Substitutions in a nanobody against glycine cleavage system protein R

The starting design is a 114-residue nanobody (VHH) aimed at glycine cleavage system protein R from Alteromonadaceae, possibly a single domain of it. Every structure and binding effect here is a computer prediction, with nothing measured.

Target sequence: MKHLVLTVIGKDRCGIVEQVASLVSQHQGNWSASSLQRLSGQFAGMVEVAVPAAKVDALREQLSQLADLYVQVVEASEEVIADEGKPCILNITANDRAGIIQEVTQALLSMGISINKIQSGVAPAPNWGGQLFHATLTLPELDENSIDQLTERLEALADDLMVDFSSSQQETTS

Starting nanobody: DVQLQESGGGLVQAGGSLRLSCAASGSVSRLSYMGWWRQAPGKEREFVARISNSGRIALADSVKGRFTISIDSAENTLALQMNRLKPEDTAVYYCFANRGVPYWGQGTQVTVSS

Predicted complex (target, then binder):
């Protein structure tokens, strides 16, 4: 079995995931990890599949022929999945402005902290006419000292920048 | 959800003091910050002060030395002590609380006359 990472992007339409999943299945592939979403009229993401080595070239060719989709196929080596501990969830909230993501990611880079996942958006502030930026970053497990240091660095970027940390535990606000 | 209720606004002469309060209710067990923003007529909103759940405080430069922020965590009640008020401090003051996303109060008017 070869492990492949597919990248998918195209104009959003019904049936994109079904088409890709059907081709993977037709090539005796196993769809495992994936992260795809609609954003601004586009549909995009990544899919990990395991496919028999003899089927890789045929699958790649058929994926390239899908209408209105760009699919790239990258071969990945098998990797030993180490126990990473509990992922750290970083939430950022601030007034929307240019450069927030660059500043936050630079702080993480300066501390050698990888970003496993990032989601962000802008929404109107309640009760008044500003725009709020928010981001959720999934980071590796961090110890308390690293969390404190990162918090201080992020708070120093701007007075309006607010930082929330949680472990992999889901928060519910209802 | 988090509900916020501000109180303590009013009219005061320059050089005077006011104390604003904000009571938080609802899903308050994991608030990470509470604080204050303000908006003067015709201006963009402006950060005033925040306090984190671990007690870290940030104040805007324009209010340092004059304003003090504190929280009663047992009652989830935020206070802003405003001293040596200036006409430039005239604004609607909004309480905020953050729990992954921000929550805002309705605001309380502070008017500082010269």

Numbering runs sequentially along each chain, without an antibody scheme. The nanobody sits against target strands, a helix and nearby loops. From CDR1, Ser32 hydrogen-bonds to target Asp164, while Tyr33 reaches Glu155, Met162 and Val163. From CDR2, Arg50 and Arg56 meet the acidic Glu155 and Asp159 region. CDR3 lies over target Thr93, Leu132 and Met162, and framework Trp37, Arg45, Tyr94 and Trp104 gather around target Trp128. All substitutions are in the nanobody.

1. Introduce Pro102Tyr and what you get is a predicted improvement in binding. This CDR3 position rests on target Thr93 and Leu132 both before and after, so the larger aromatic ring plausibly covers that patch better. Binder Asn98 also gains a hydrogen bond to Thr93, although Gly100 and Trp104 each lose a backbone one. This design becomes the current lead.

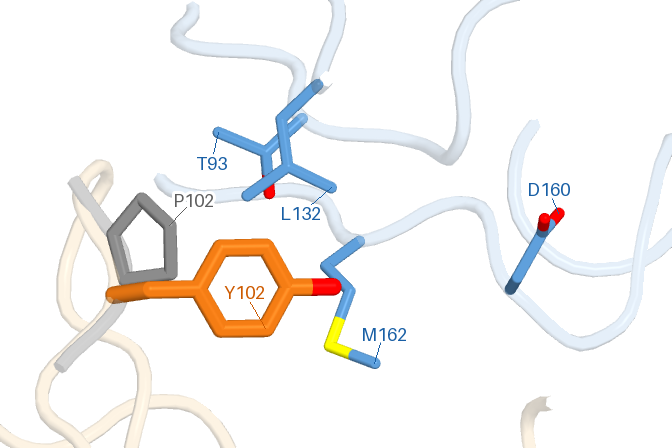
Pro102Tyr near target Thr93, Leu132, Asp160 and Met162, with the old side chain gray, the new one orange and target residues blue. The close-ups each come from a single predicted structure, whose polar contacts are dashed; the text follows the consensus of the predictions, so the two can differ.

2. Tyr33Asp vs. the current lead: much weaker in the prediction. The tyrosine lies against target Glu155, Met162 and Val163, hydrogen-bonding to Glu155 and the Val163 backbone. With aspartate, no reliable binding arrangement emerges. A short acid probably cannot span those partners, and it would bring negative charge near Glu155. Tyr33 stays.

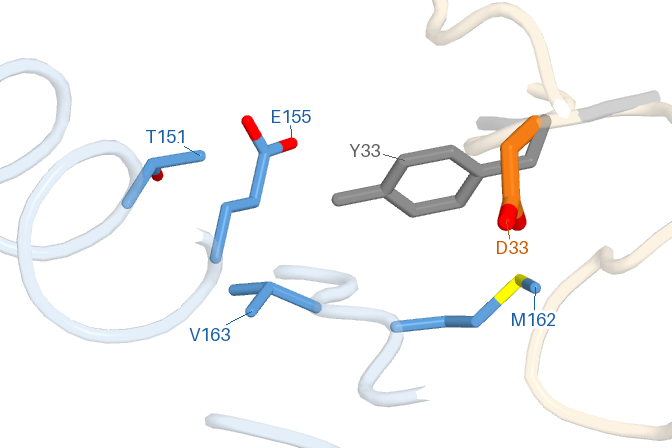
Tyr33Asp overlaid on the earlier pose, beside target Glu155, Met162 and Val163.

3. As a result of Gly100Arg, predicted affinity toward the target drops. Glycine in CDR3 only grazes target Asn91, Thr93 and Asp164, whereas arginine contacts Asn91 and forms a salt bridge with Asp164. That looks attractive, but binder Phe47 loses contact with target Asp160, suggesting a small cost to the fit elsewhere. Gly100 is kept.

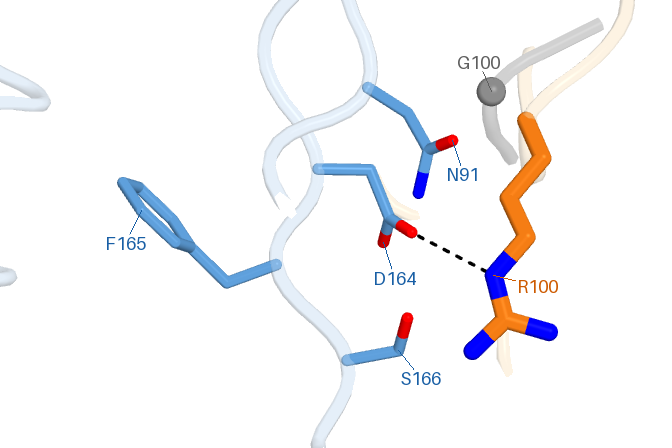
Gly100Arg with target Asn91, Asp164, Phe165 and Ser166.

4. The Asn98Leu/Gly100Tyr variant is built from the current lead, and its modelled binding is neither clearly stronger nor weaker. Leu98 touches target Thr93 and Met162 but cannot make asparagine's hydrogen bond to Thr93. Tyr100 settles against Asp164 and Ser166, with its backbone bonding to Asp164, while binder Arg50 loses a bond to the target's Leu161 backbone. Gains and losses may cancel, and neither substitution is retained.

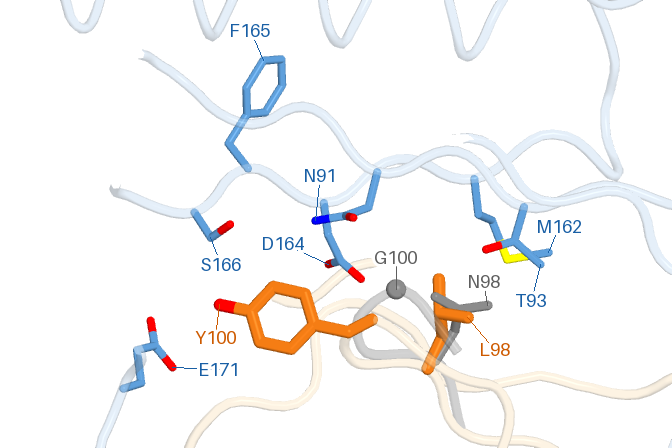
Asn98Leu/Gly100Tyr among target Asn91, Thr93, Met162, Asp164 and Ser166.

5. Should Phe96Gln/Tyr102Arg be made, recognition of the target is expected to deteriorate sharply. The two CDR3 rings cover target Met162, Thr93 and Leu132. Neither polar replacement holds a steady contact, and the nanobody docks differently. This largely nonpolar patch seems to need nonpolar cover, though the blame cannot be divided. Both rings stay.

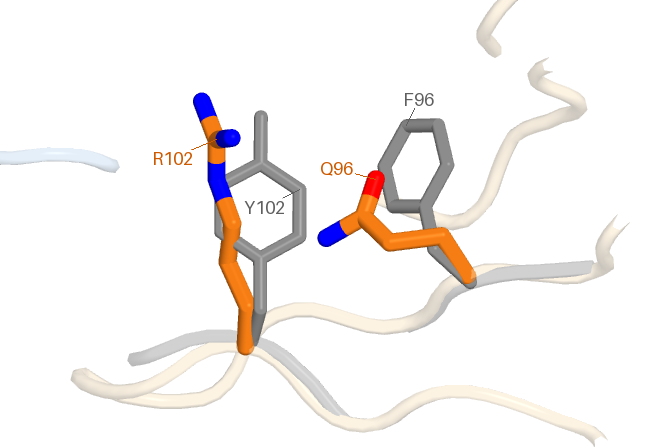
Phe96Gln/Tyr102Arg with the old binder overlaid on the new pose, and no target residue near enough to draw.

6. According to the prediction, Gly100His binds the target worse than the current lead. Histidine adds hydrogen bonds to target Asn91 and, through its own backbone, His134, and binder Tyr102 gains one to the Asp160 backbone. Yet Phe47 again loses its hold on Asp160, as with Gly100Arg. That shared loss may matter more than the added bonds, so glycine remains.

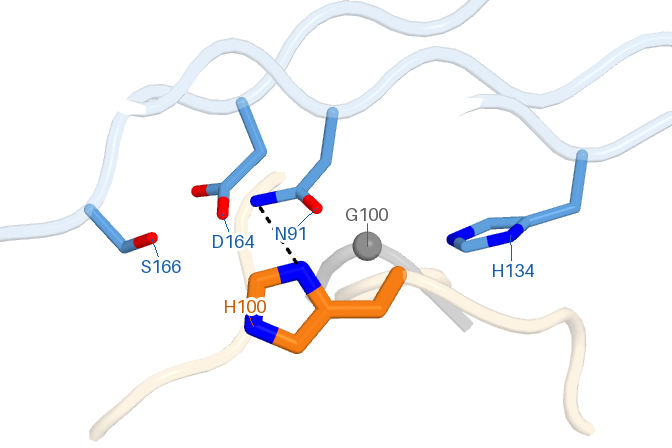
Gly100His near target Asn91, His134, Asp164 and Ser166.

7. Introduce Tyr33Ser/Leu59Gly and you get a steep decline in predicted binding, with no dependable pose. Serine has a hydroxyl but lacks tyrosine's reach and its surface against target Met162 and Val163. Leu59 in CDR2 only brushes Asp159, so position 33 is the likelier culprit, although glycine could also loosen the backbone. The pair is dropped.

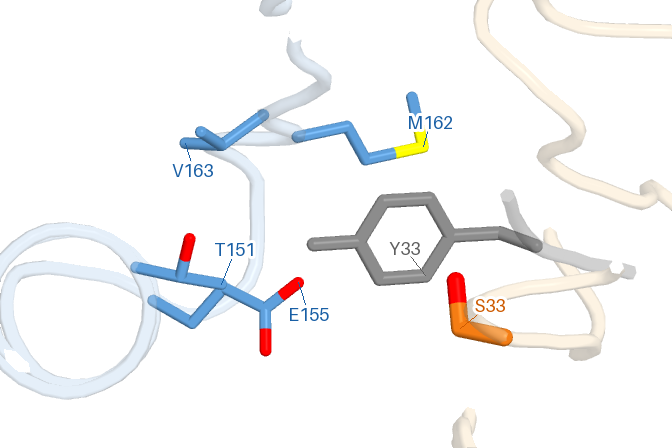
Tyr33Ser beside target Thr151, Glu155, Met162 and Val163.

8. Ala58His/Asn98Ile vs. the current lead: predicted to be weaker. Position 58 in CDR2 hardly reaches target Asp159 with either side chain. Ile98 still touches Met162 but gives up the Thr93 hydrogen bond, which may explain the decline even though binder Gly100 regains its backbone bond to Asp164. The two effects are not separated, and the lead is unchanged.

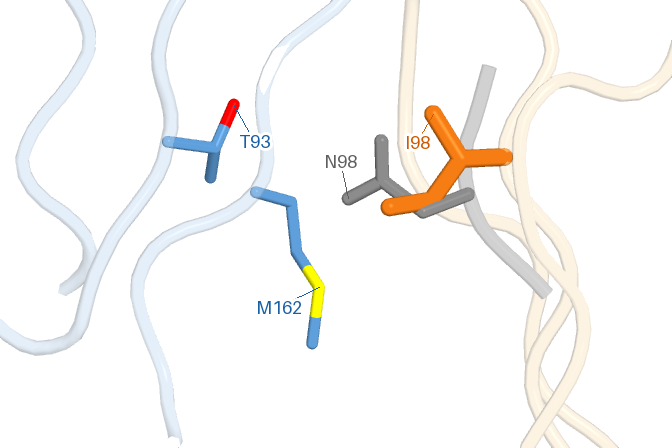
Asn98Ile with target Thr93 and Met162.

9. As a result of Ser29Asp/Ala58Arg, computed affinity is essentially neither gained nor lost. Position 29 in CDR1 has no stable target contact either way. Arg58 goes well beyond alanine, forming a salt bridge with target Asp159 and a hydrogen bond to the Glu155 backbone, and binder Gly105 bonds to target Asn127. The contacts don't explain why this yields no benefit. Neither substitution is carried forward.

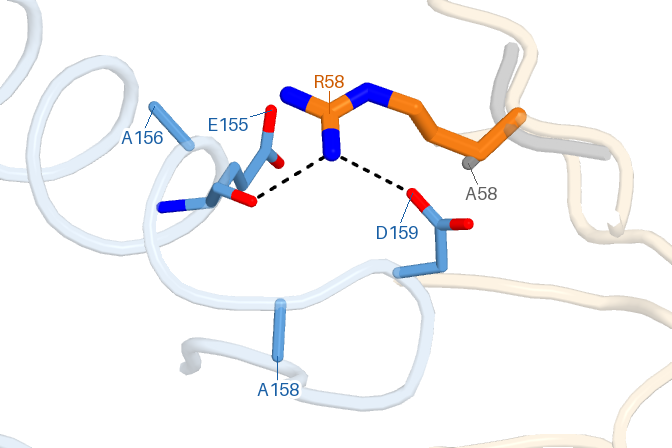
Ala58Arg near target Glu155, Ala156, Ala158 and Asp159.

10. The Arg99Asp variant, built from the current lead, is predicted to bind about equally well. Both side chains at this CDR3 position only skim target Asp164, which is presumably why even a charge reversal matters so little. Arg99 stays.

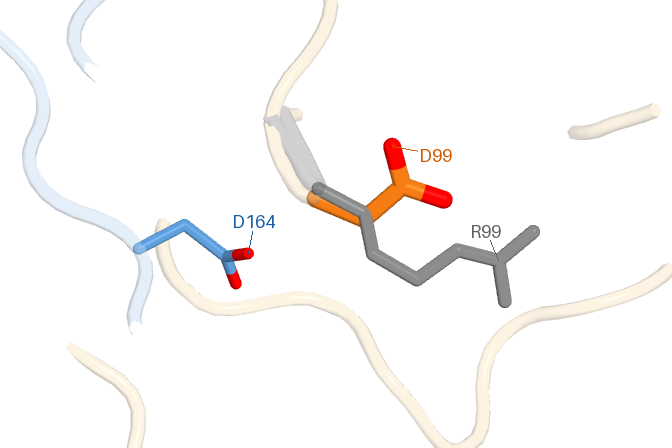
Arg99Asp beside target Asp164.

11. Should Ser32Lys/Ala58Arg be made, modelled recognition will deteriorate. Lys32 replaces serine's hydrogen bond to target Asp164 with a salt bridge, and Arg58 repeats its contacts from design 9. Binder Tyr102 picks up Met162, but Phe47 loses Asp160 and Asn98 loses its bond to Thr93. Since Arg58 was tolerated in the earlier pair, suspicion falls on the long lysine crowding the site. The lead holds.

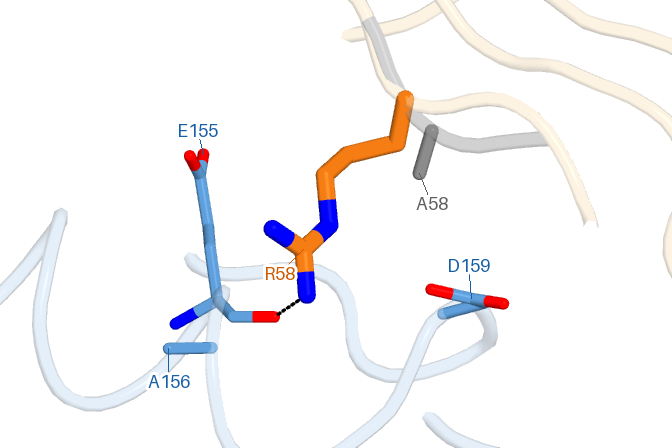
Ala58Arg with target Glu155, Ala156 and Asp159.

12. According to the prediction, Ser32Asn/Tyr33Phe binds far worse than the current lead, and the model cannot place it with confidence. Phenylalanine keeps the ring but lacks the hydroxyl available for hydrogen bonding near target Glu155, while asparagine alters the side chain that bonds to Asp164. The hydroxyl may well matter, but this pair cannot isolate it. Both are discarded.

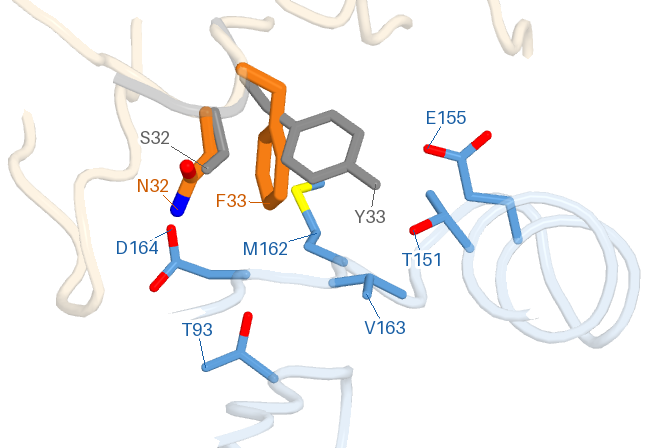
Ser32Asn/Tyr33Phe overlaid on the earlier pose, near target Glu155, Met162, Val163 and Asp164.

13. Introduce Arg56His/Phe96Met and what you get is a large predicted decline, with no trustworthy docking. The pair removes both the arginine that forms a salt bridge with target Glu155 and the ring resting on Met162. Weakening two separate anchors at once may be too much, and neither substitution is kept.

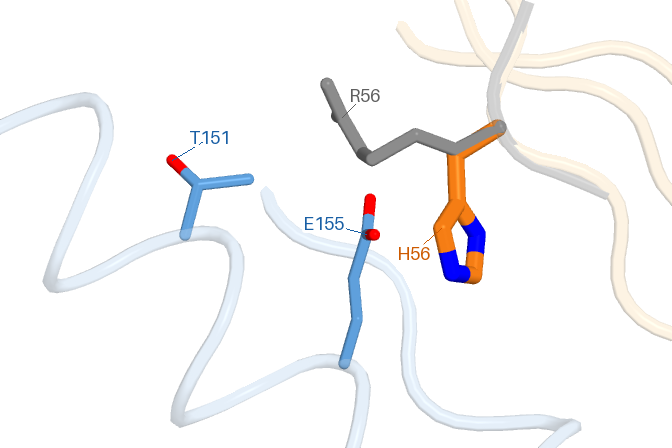
Arg56His overlaid on the earlier pose, by target Thr151 and Glu155.

14. Arg56His alone vs. the current lead: weaker in the model. Histidine still hydrogen-bonds to target Glu155, but being shorter and mostly neutral, it loses the salt bridge and packing. The drop is milder than in design 13, implying that Phe96Met adds to the damage there. Arg56 stays.

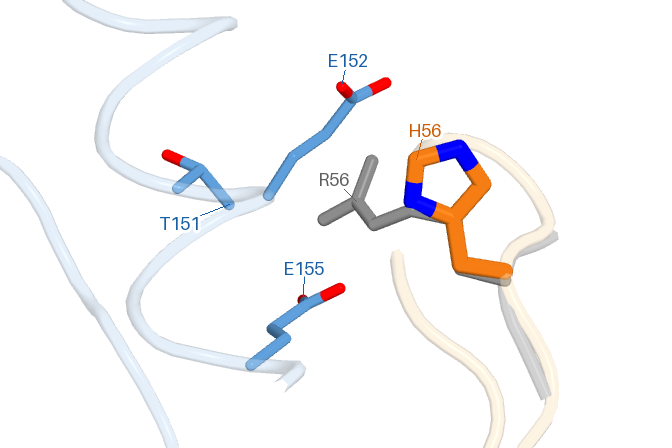
Arg56His with target Thr151, Glu152 and Glu155.

15. As a result of Val28Ile/Asn98Tyr, predicted affinity rises. Position 28 in CDR1 stays clear of the target. Where asparagine bonds to Thr93 and touches Met162, Tyr98 bonds to both the side chain and backbone of Thr93 and lies against Thr93, Met162 and Asp164. Binder Tyr102 also gains Met162, while Trp104 loses Pro126. Combining nonpolar surface with hydrogen bonding, which Leu98 and Ile98 cannot do, is the likely advantage, though Ile28 could contribute indirectly. This becomes the current lead.

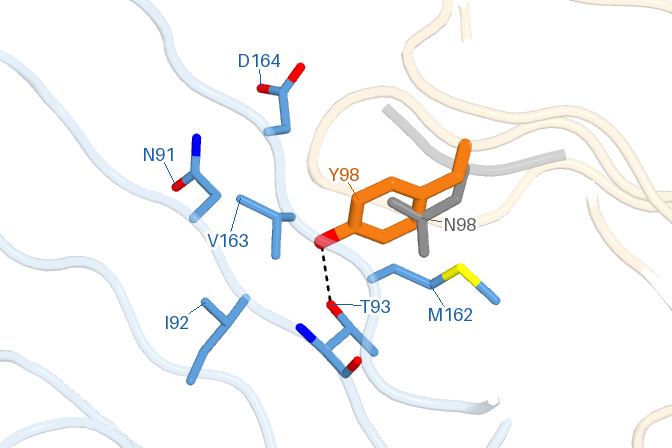
Asn98Tyr among target Asn91, Thr93, Met162, Val163 and Asp164.

The best design overall is Val28Ile/Asn98Tyr/Pro102Tyr, predicted to bind far better than the start, with moderate confidence in its interface.

Final nanobody: DVQLQESGGGLVQAGGSLRLSCAASGSISRLSYMGWWRQAPGKEREFVARISNSGRIALADSVKGRFTISIDSAENTLALQMNRLKPEDTAVYYCFAYRGVYYWGQGTQVTVSS

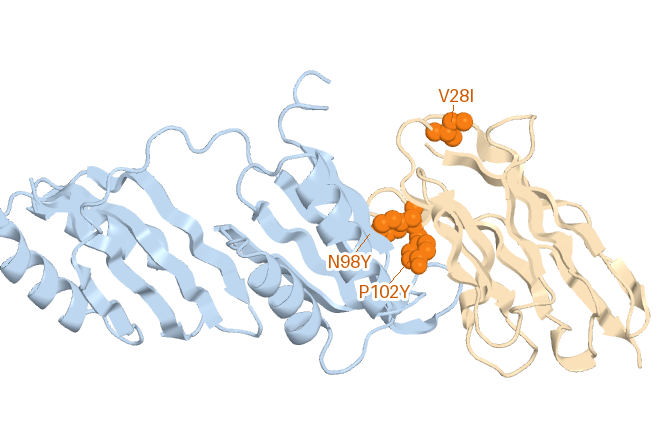
The final complex, with the target pale blue, the binder pale orange and side chains that differ from the start as orange spheres.

For this target, the predictions favor aromatic cover over Met162, Thr93 and Leu132, supplied by binder Phe96, Tyr98 and Tyr102, with hydrogen bonding to Thr93 from position 98. They favor tyrosine at 33, arginine at 56 against target Glu155, and small Ser32 beside Asp164. Binder Arg50, Phe47, Trp37 and Trp104 also carry the modelled interface, around target Asp159 and Trp128, but were never varied. Avoid replacing Tyr33, stripping the CDR3 rings, or putting arginine or histidine at 100. Above all, don't add positive charge just because the surface is acidic: no design that makes a new salt bridge here improves predicted binding.